Mutations in a nanobody against an actinomycete alpha-glucosidase C-terminal domain-containing protein

The target is an alpha-glucosidase C-terminal domain-containing protein from Actinomycetes.

Target sequence: MEPRPRRSHRRHLVRTRNGTRPPPAAGRTRVPAGDDPKCYALRRTSEDGKQTALRVYNFDSGAKNVTVDLTGTGIDTRQTPKDLYDGGKGPAIKGTKYTVSLPAYGFKILEVRAR

Starting nanobody, numbered sequentially rather than by an antibody scheme: QVQLQESGGGLVQAGGSLRLSCAASGISVKSSIMAWYRQTPGKQRERIAIISPDGIALYVDSVKGRFTISRDDAKNTMYLQMNSLIPEDTAVYYCNLIRTRGSVTRHFWGRGTQVTVSS

Here is the predicted structure of the unmutated complex.
Amino acid sequence: MEPRPRRSHRRHLVRTRNGTRPPPAAGRTRVPAGDDPKCYALRRTSEDGKQTALRVYNFDSGAKNVTVDLTGTGIDTRQTPKDLYDGGKGPAIKGTKYTVSLPAYGFKILEVRAR
Amino acid sequence: QVQLQESGGGLVQAGGSLRLSCAASGISVKSSIMAWYRQTPGKQRERIAIISPDGIALYVDSVKGRFTISRDDAKNTMYLQMNSLIPEDTAVYYCNLIRTRGSVTRHFWGRGTQVTVSS
């Protein structure tokens, strides 16, 4: 006999349990930030999927220029991000290599457009 | 007005475990970098673990795999879980809260808690 047909998925399960579109998965993805073990960068997407931040950390007691590689991150490489931590604007992004100057134990949390 | 209070230190046999806590008052730990330092007499304080607001942690080699730094921002508290303790871990342990706004970095320190590991 033929196998039983699979049940159709309810539409809300594709989007949400309550019938709204499911949010993109929230998550953190490491972004390459050179070879310095005391520097770290990541892309973080909000739980609703609508906000993306580039976060860059300097764990060193000395100031650093941290160059992150945006290749493959999905971050739009032509924009001026908003500085969510210190306010105002961060340095403009003008390509896949993006440099952020950080003081000792400094960090940036930059709101960025994806794509 | 800012206070960092360490707790959880004490005497433990080698191979044992301790959990240190650092409770903050007068300042929120949210959005701060935090660290644990330790010091033996006659030596400089050594940073052994550091944690970002996002939970990214770095350790010195001598404690990797044995110590775990963590934070609970809702309780305004940082922790250090110390496993597989050895006599060389004997020290005063200090919690450190680091606030960086723009180009200005400020450190706040606890008073320290003694950890003694007997052989």

All structures and binding changes described here are computed predictions, not measurements.

The first mutant carries S31F in CDR1, where the binder's Ser31 rests against target Tyr85. With this mutation, the binder is predicted to grip the target about as well as the starting design, which remains the baseline. Phe31 meets the same tyrosine and finds no new partner, which may be why the larger side chain adds nothing.

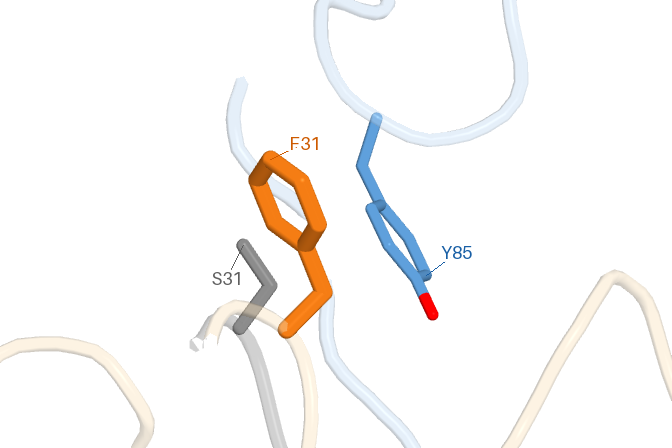
S31F beside target Tyr85, with the old side chain in gray, the new one in orange and target residues in blue. Each close-up shows one of several predicted models, with close polar atoms joined by dashes; the text goes by what most predictions agree on, which may be fewer bonds.

I56W and H107Y come together. Ile56 in CDR2 lies against target Tyr40, Leu42 and Phe59, and His107 in CDR3 against target Tyr105. By the model's reckoning, this mutant is a weaker binder than the baseline. Tyr107 keeps the histidine's contact, while Trp56 retains target Tyr40 but trades Leu42 and Phe59 for Arg30. The bulky indole may fit poorly, though neither mutation is tested alone.

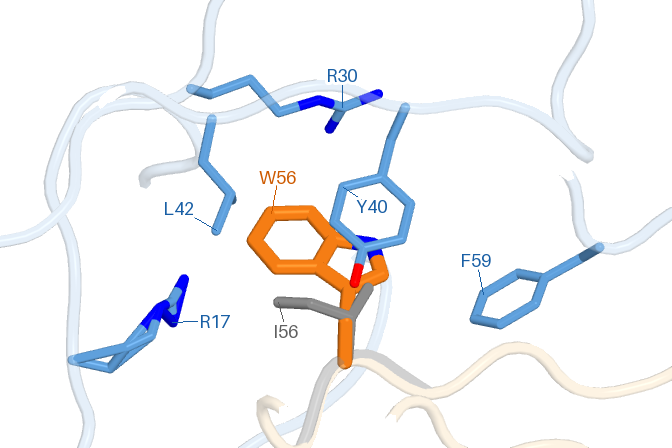
I56W near target Arg30, Tyr40, Leu42 and Phe59, with the old binder laid onto the new pose.

The next mutant combines I56A with S103Y and T105G in CDR3. Ile56 covers the hydrophobic patch just described, Ser103 grazes target Pro103, and Thr105 hydrogen-bonds to the backbone of target Ala104 and touches Tyr105. In this mutant, the binder's predicted hold is far weaker. The model cannot place it reliably, so its new contacts are unknown. Trimming two contacting side chains at once is a plausible cause.

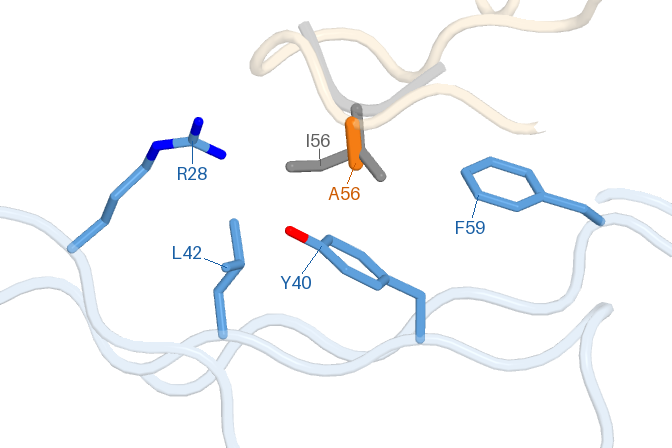
I56A with target Arg28, Tyr40, Leu42 and Phe59.

I56E puts an acid in place of the isoleucine that touches target Tyr40, Leu42 and Phe59. Once it is made, the modelled interaction stays at about the baseline's strength, and Ile56 is retained. Glu56 lies against target Arg28 and Tyr40 and forms salt bridges with Arg28 and Arg30. The binder's Ser52 also gains a hydrogen bond to target Tyr40, and its Asp54 reaches target Leu42. These gains appear to offset the lost hydrophobic contact.

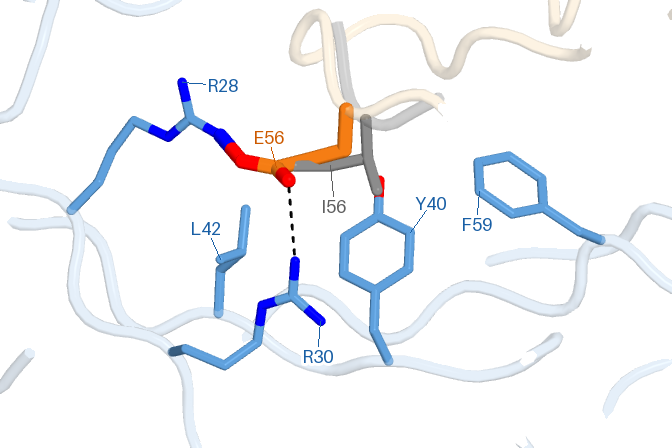
I56E with target Arg28, Arg30, Tyr40, Leu42 and Phe59.

S52T, D54Y and I56F alter Ile56 and two of its CDR2 neighbors. Ser52 touches target Tyr57 and Phe59. Asp54 forms salt bridges with target Arg44 and Arg55, hydrogen-bonds to Tyr57, and bonds to Arg28 through its own backbone. If these mutations are made, binding is expected to be far poorer. The binder shifts, and although Thr52 and Phe56 both touch target Tyr57 and Phe59, Tyr54 meets only target Ile109. Losing the aspartate's polar network is the likeliest cause, but its share is not isolated.

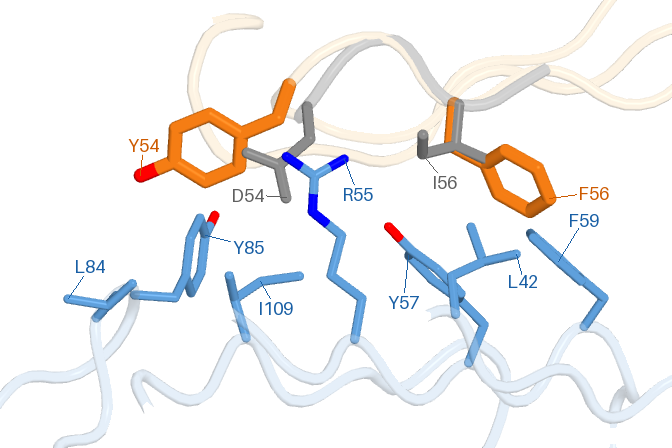
D54Y and I56F near target Leu42, Arg55, Tyr57, Phe59 and Ile109, with the old binder laid onto the new pose.

Another mutant joins I51L, D54G and I98H. In the baseline, Ile51 only brushes target Phe59, Asp54 pairs with the target arginines, and Ile98 in CDR3 leans on target Tyr105. With these mutations, the predicted grip is much worse. No dependable bound structure emerges. Glycine removes the carboxylate and may loosen the loop, though the other mutations could contribute.

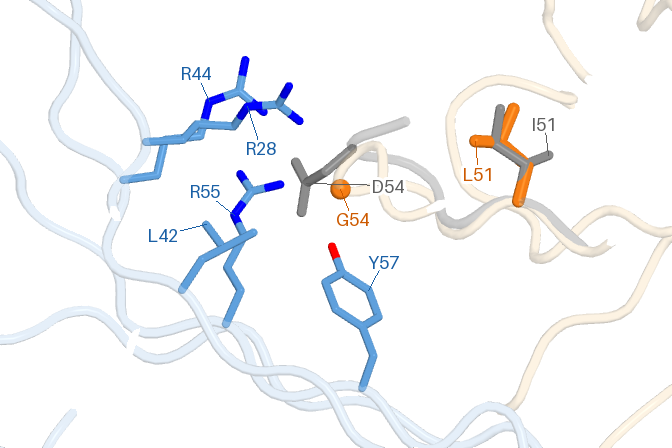
D54G and I51L near target Arg28, Arg44, Arg55 and Tyr57, with the mutant laid onto the earlier design's pose.

T100I changes a CDR3 threonine that sits against target Tyr105 and Gly106. Its hydroxyl bonds to the backbone of that tyrosine, and its own backbone bonds to target Tyr85. By the model's reckoning, the mutant is a far weaker binder than the baseline. Ile100 touches target Tyr105 and Phe107 without the hydrogen bonds, and the binder's Arg101 loses its salt bridge to target Asp86. The hydroxyl probably helps seat CDR3 on this target loop, which a nonpolar group cannot do in the same way.

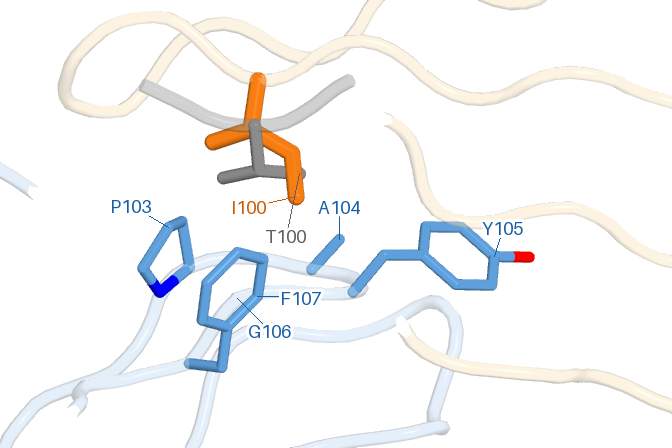
T100I with target Pro103, Ala104, Tyr105, Gly106 and Phe107.

D54F, made alone, replaces the aspartate that engages target Arg28, Arg44, Arg55 and Tyr57. In this mutant, the binder's computed hold is weaker. Phe54 rests on target Arg55 and Ile109 with no salt bridges, and CDR3 loses hydrogen bonds to target Tyr85 and Asp86. An aromatic ring seems a poor substitute for negative charge among these arginines.

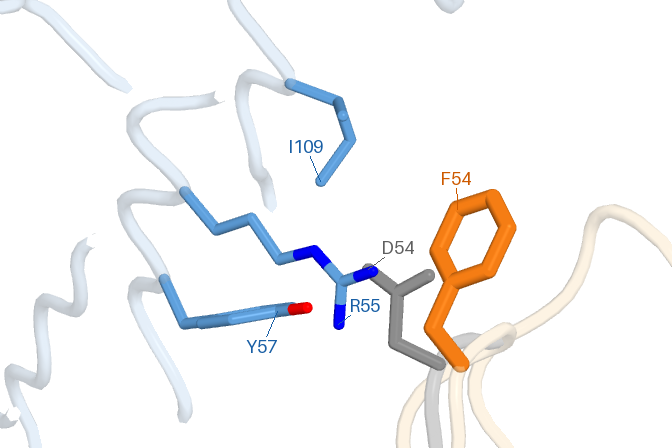
D54F near target Arg55, Tyr57 and Ile109, with the old binder laid onto the new pose.

I50V, P53N and G102P span CDR2 and CDR3. Ile50 contacts target Phe59 and Tyr105, Pro53 contacts target Tyr57 and Phe107, and the Gly102 backbone bonds to target Asp86. Once these mutations are made, the predicted interaction is severely undermined. Val50 no longer reaches target Tyr105, Asn53 hydrogen-bonds to target Tyr57, and Pro102, lacking an amide hydrogen, merely touches target Asp86. The binder's Tyr37 and Arg47 gain hydrogen bonds to target Tyr105 as its Thr100 loses the bond to that backbone. Several losses probably add up.

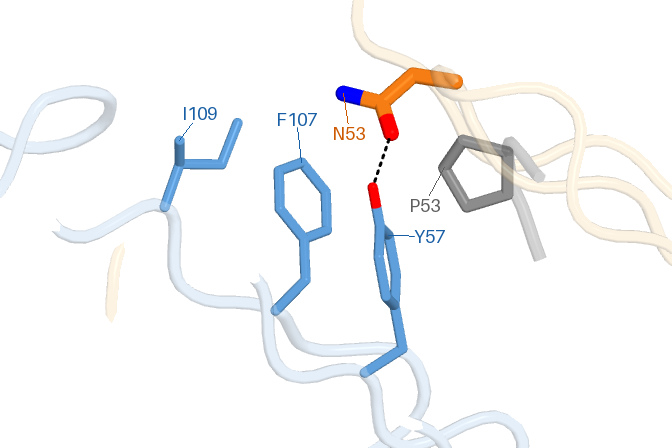
P53N with target Tyr57, Phe107 and Ile109.

I33F and S52N both face the target's aromatic residues. Ile33 in CDR1 touches target Phe59, Tyr105 and Phe107, and Ser52 touches target Tyr57 and Phe59. If both mutations are made, binding is expected to be better, and this mutant becomes the baseline. Phe33 spreads across target Tyr57, Asn58, Phe59 and Tyr105, while Asn52 keeps the serine's partners. The binder's Thr100 exchanges its bond to target Tyr85 for one to the Ala104 backbone. Broader aromatic packing is a reasonable explanation, although the pair does not separate the two contributions.

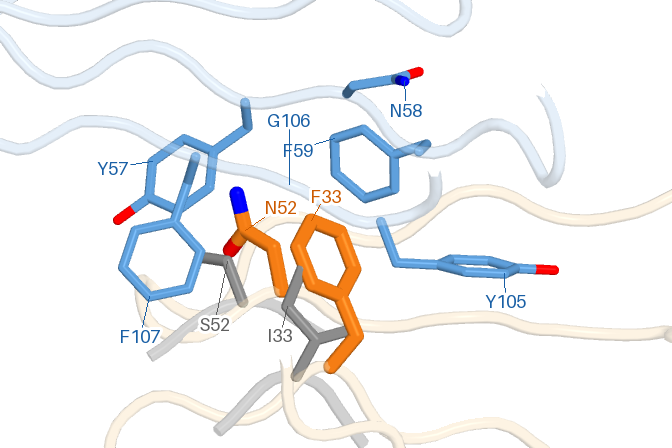
I33F and S52N with target Tyr57, Asn58, Phe59, Tyr105 and Phe107.

A57V, L58F and I98N follow. Ala57 skims target Glu2 and Pro3, Leu58 lies against target Lys38 and Phe59, and Ile98 against target Tyr105. With these mutations, the predicted grip is about the same, and none is kept. Val57 grazes target Arg4, Phe58 touches target Phe59 and the N-terminal Met1, Glu2 and Pro3, and Asn98 still meets target Tyr105. Contacts with a possibly mobile chain end may be worth little.

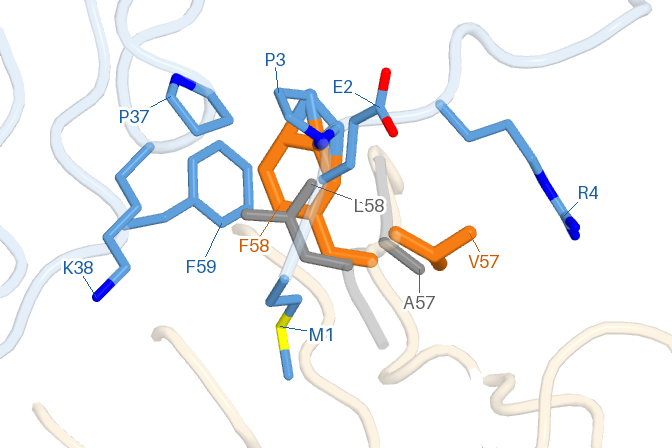
L58F and A57V with target Met1, Glu2, Pro3, Arg4, Lys38 and Phe59.

G102R adds a long, basic side chain where glycine bonds to target Asp86 through its backbone. By the model's reckoning, this mutant is a stronger binder than the baseline, and it is carried forward. Arg102 preserves that bond, packs against the aspartate and adds a hydrogen bond to its backbone. The binder's Ser103 also settles onto target Pro103. The gain probably comes from these added contacts, since no salt bridge from Arg102 appears despite the opposite charges.

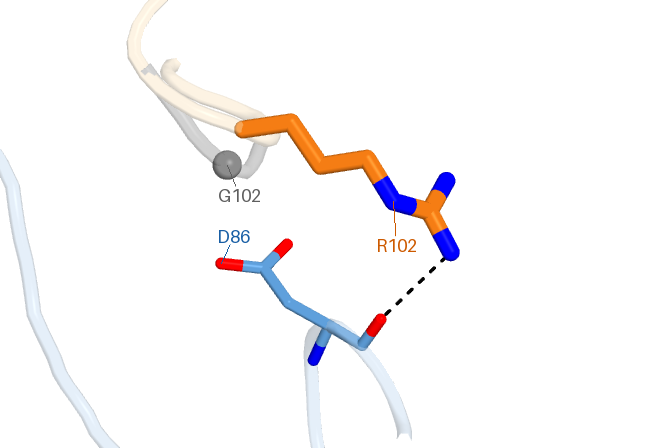
G102R with target Asp86.

D54E lengthens the acid that pairs with target Arg44 and Arg55 and also contacts Arg28, Leu42 and Tyr57. In this mutant, the binder's predicted hold is essentially unchanged, so Asp54 stays. Glu54 maintains the polar network and adds a salt bridge to target Arg28, while the binder's Pro53 loses touch with target Phe107. Negative charge seems to matter more here than exact length.

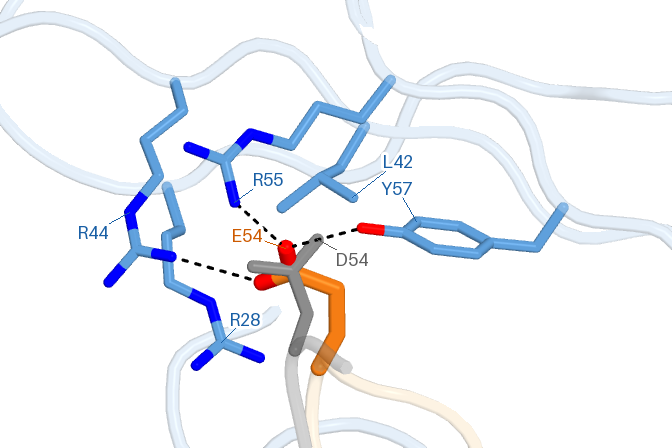
D54E with target Arg28, Leu42, Arg44, Arg55 and Tyr57.

T100A shortens a threonine that now hydrogen-bonds to target Tyr85 and the backbones of Ala104 and Tyr105, and nestles against target Pro103, Tyr105 and Gly106. Once it is made, the modelled interaction is weakened. Ala100 makes only glancing contact. Since both a smaller and a larger nonpolar residue do worse, the hydroxyl is probably what this site rewards.

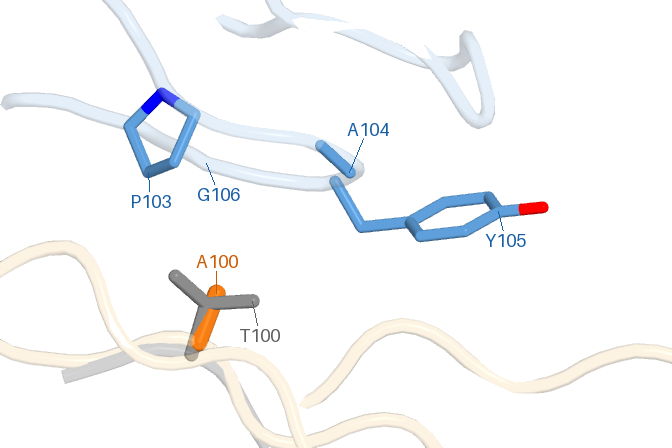
T100A with target Pro103, Ala104, Tyr105 and Gly106.

N52Q adds a methylene to the asparagine lying against target Tyr57 and Phe59. If it is made, binding is expected to be far poorer. The model settles on no reliable placement, so contacts cannot explain the result. Space at this position may be too tight for the longer amide.

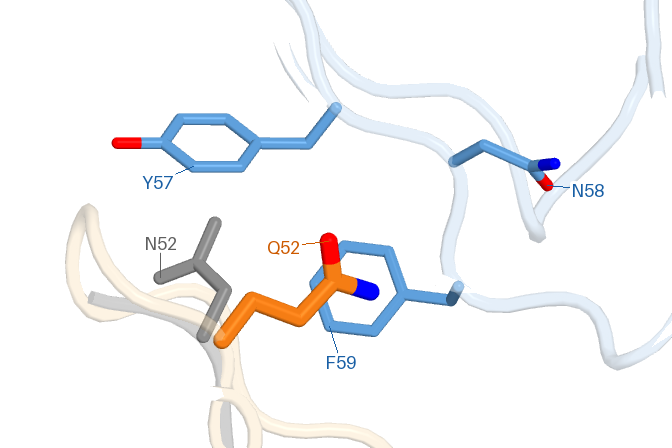
N52Q near target Tyr57, Asn58 and Phe59, with the mutant laid onto the earlier design's pose.

D54Q, I98F and T105F are made together. Asp54 holds the target arginines, Ile98 touches target Tyr105, and Thr105 bonds to the backbone of target Ala104. With these mutations, the binder is predicted to grip far worse. It adopts a different pose, with Gln54 on target Phe59, Phe98 on target Leu84, Tyr85 and Ile109, and Phe105 on a patch that includes target Arg44, Thr45 and Gln51. The lost charge and added bulk may jointly disfavor the original arrangement.

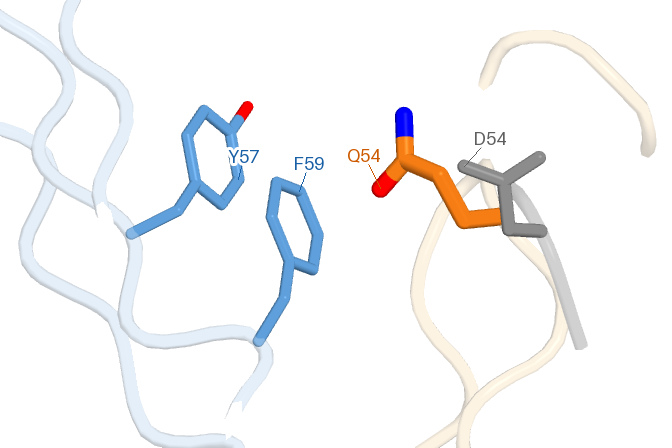
D54Q near target Tyr57 and Phe59, with the old binder laid onto the new pose.

F33I restores the starting residue where phenylalanine spans target Tyr57, Asn58, Phe59 and Tyr105. By the model's reckoning, this mutant is a much weaker binder than the baseline. Ile33 reaches only target Tyr105, and that tyrosine loses its hydrogen bond with the binder's Arg47 and its packing with Thr100. This single reversal supports an important role for the ring, at least with Asn52 and Arg102 present.

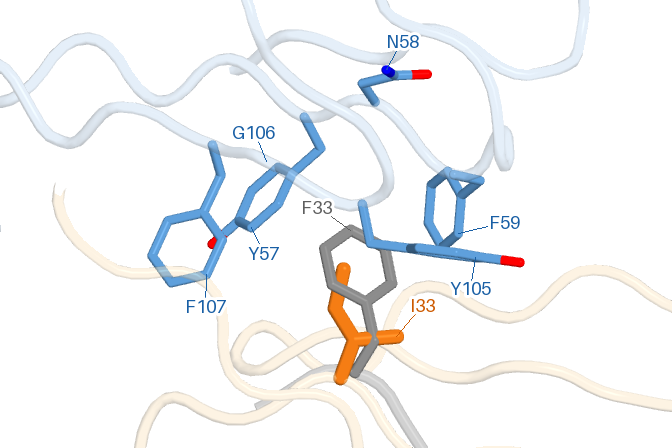
F33I with target Tyr57, Asn58, Phe59, Tyr105 and Phe107.

S31F, G55S and S103G place one mutation in each CDR. Ser31 touches target Tyr85, Gly55 has no consistent partner, and Ser103 touches target Pro103. In this mutant, the binder's predicted hold is stronger, and all three are kept. Phe31 now reaches target Ile109 as well as Tyr85, Ser55 still lacks a steady contact, and Gly103 only brushes target Pro103, on which the binder's Thr100 no longer rests. The added hydrophobic contact may help, but S31F alone is neutral in the starting design, so no one mutation can take the credit.

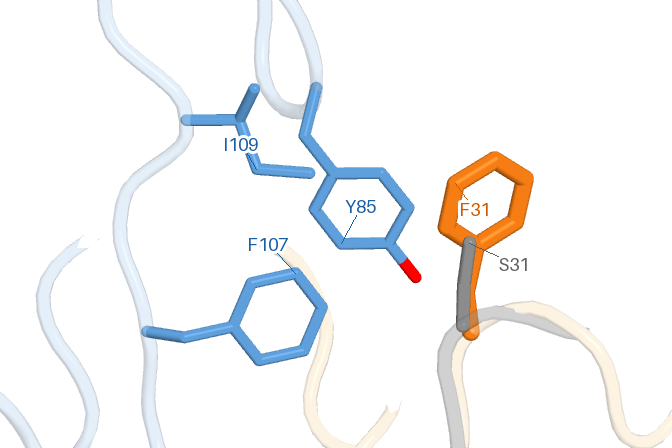
S31F with target Tyr85, Phe107 and Ile109.

The best design overall carries S31F, I33F, S52N, G55S, G102R and S103G. It is predicted to bind far better than the starting nanobody, and its interface is modelled with confidence.

Final sequence: QVQLQESGGGLVQAGGSLRLSCAASGISVKFSFMAWYRQTPGKQRERIAIINPDSIALYVDSVKGRFTISRDDAKNTMYLQMNSLIPEDTAVYYCNLIRTRRGVTRHFWGRGTQVTVSS

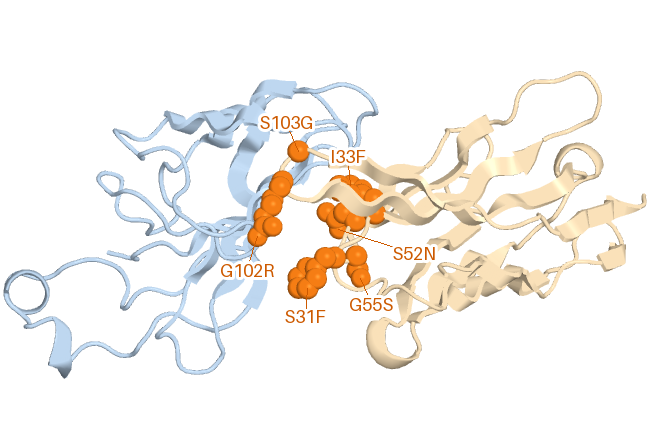
The whole final complex, with the target in pale blue, the binder in pale orange and side chains that differ from the start as orange spheres.

The predictions favor a binder that covers the target's Tyr57, Phe59, Tyr105 and Phe107 with largely hydrophobic side chains and adds polar anchors around them. On the binder, that means phenylalanine at 33, supported by Ile50, Pro53 and a compact residue such as asparagine at 52. Position 54 calls for aspartate or glutamate to meet target Arg44 and Arg55. Position 100 does best as threonine, bonding to the backbone of target Ala104 and Tyr105, while the binder's Arg101 and Arg102 hold the target loop at Tyr85 and Asp86.

There is more latitude at binder position 31, which takes serine or phenylalanine, and at 56, which takes isoleucine or glutamate. Positions 57, 58 and 98 also tolerate one combined change. The predictions argue against removing the charge at 54, making 100 nonpolar, lengthening 52 to glutamine or returning 33 to isoleucine.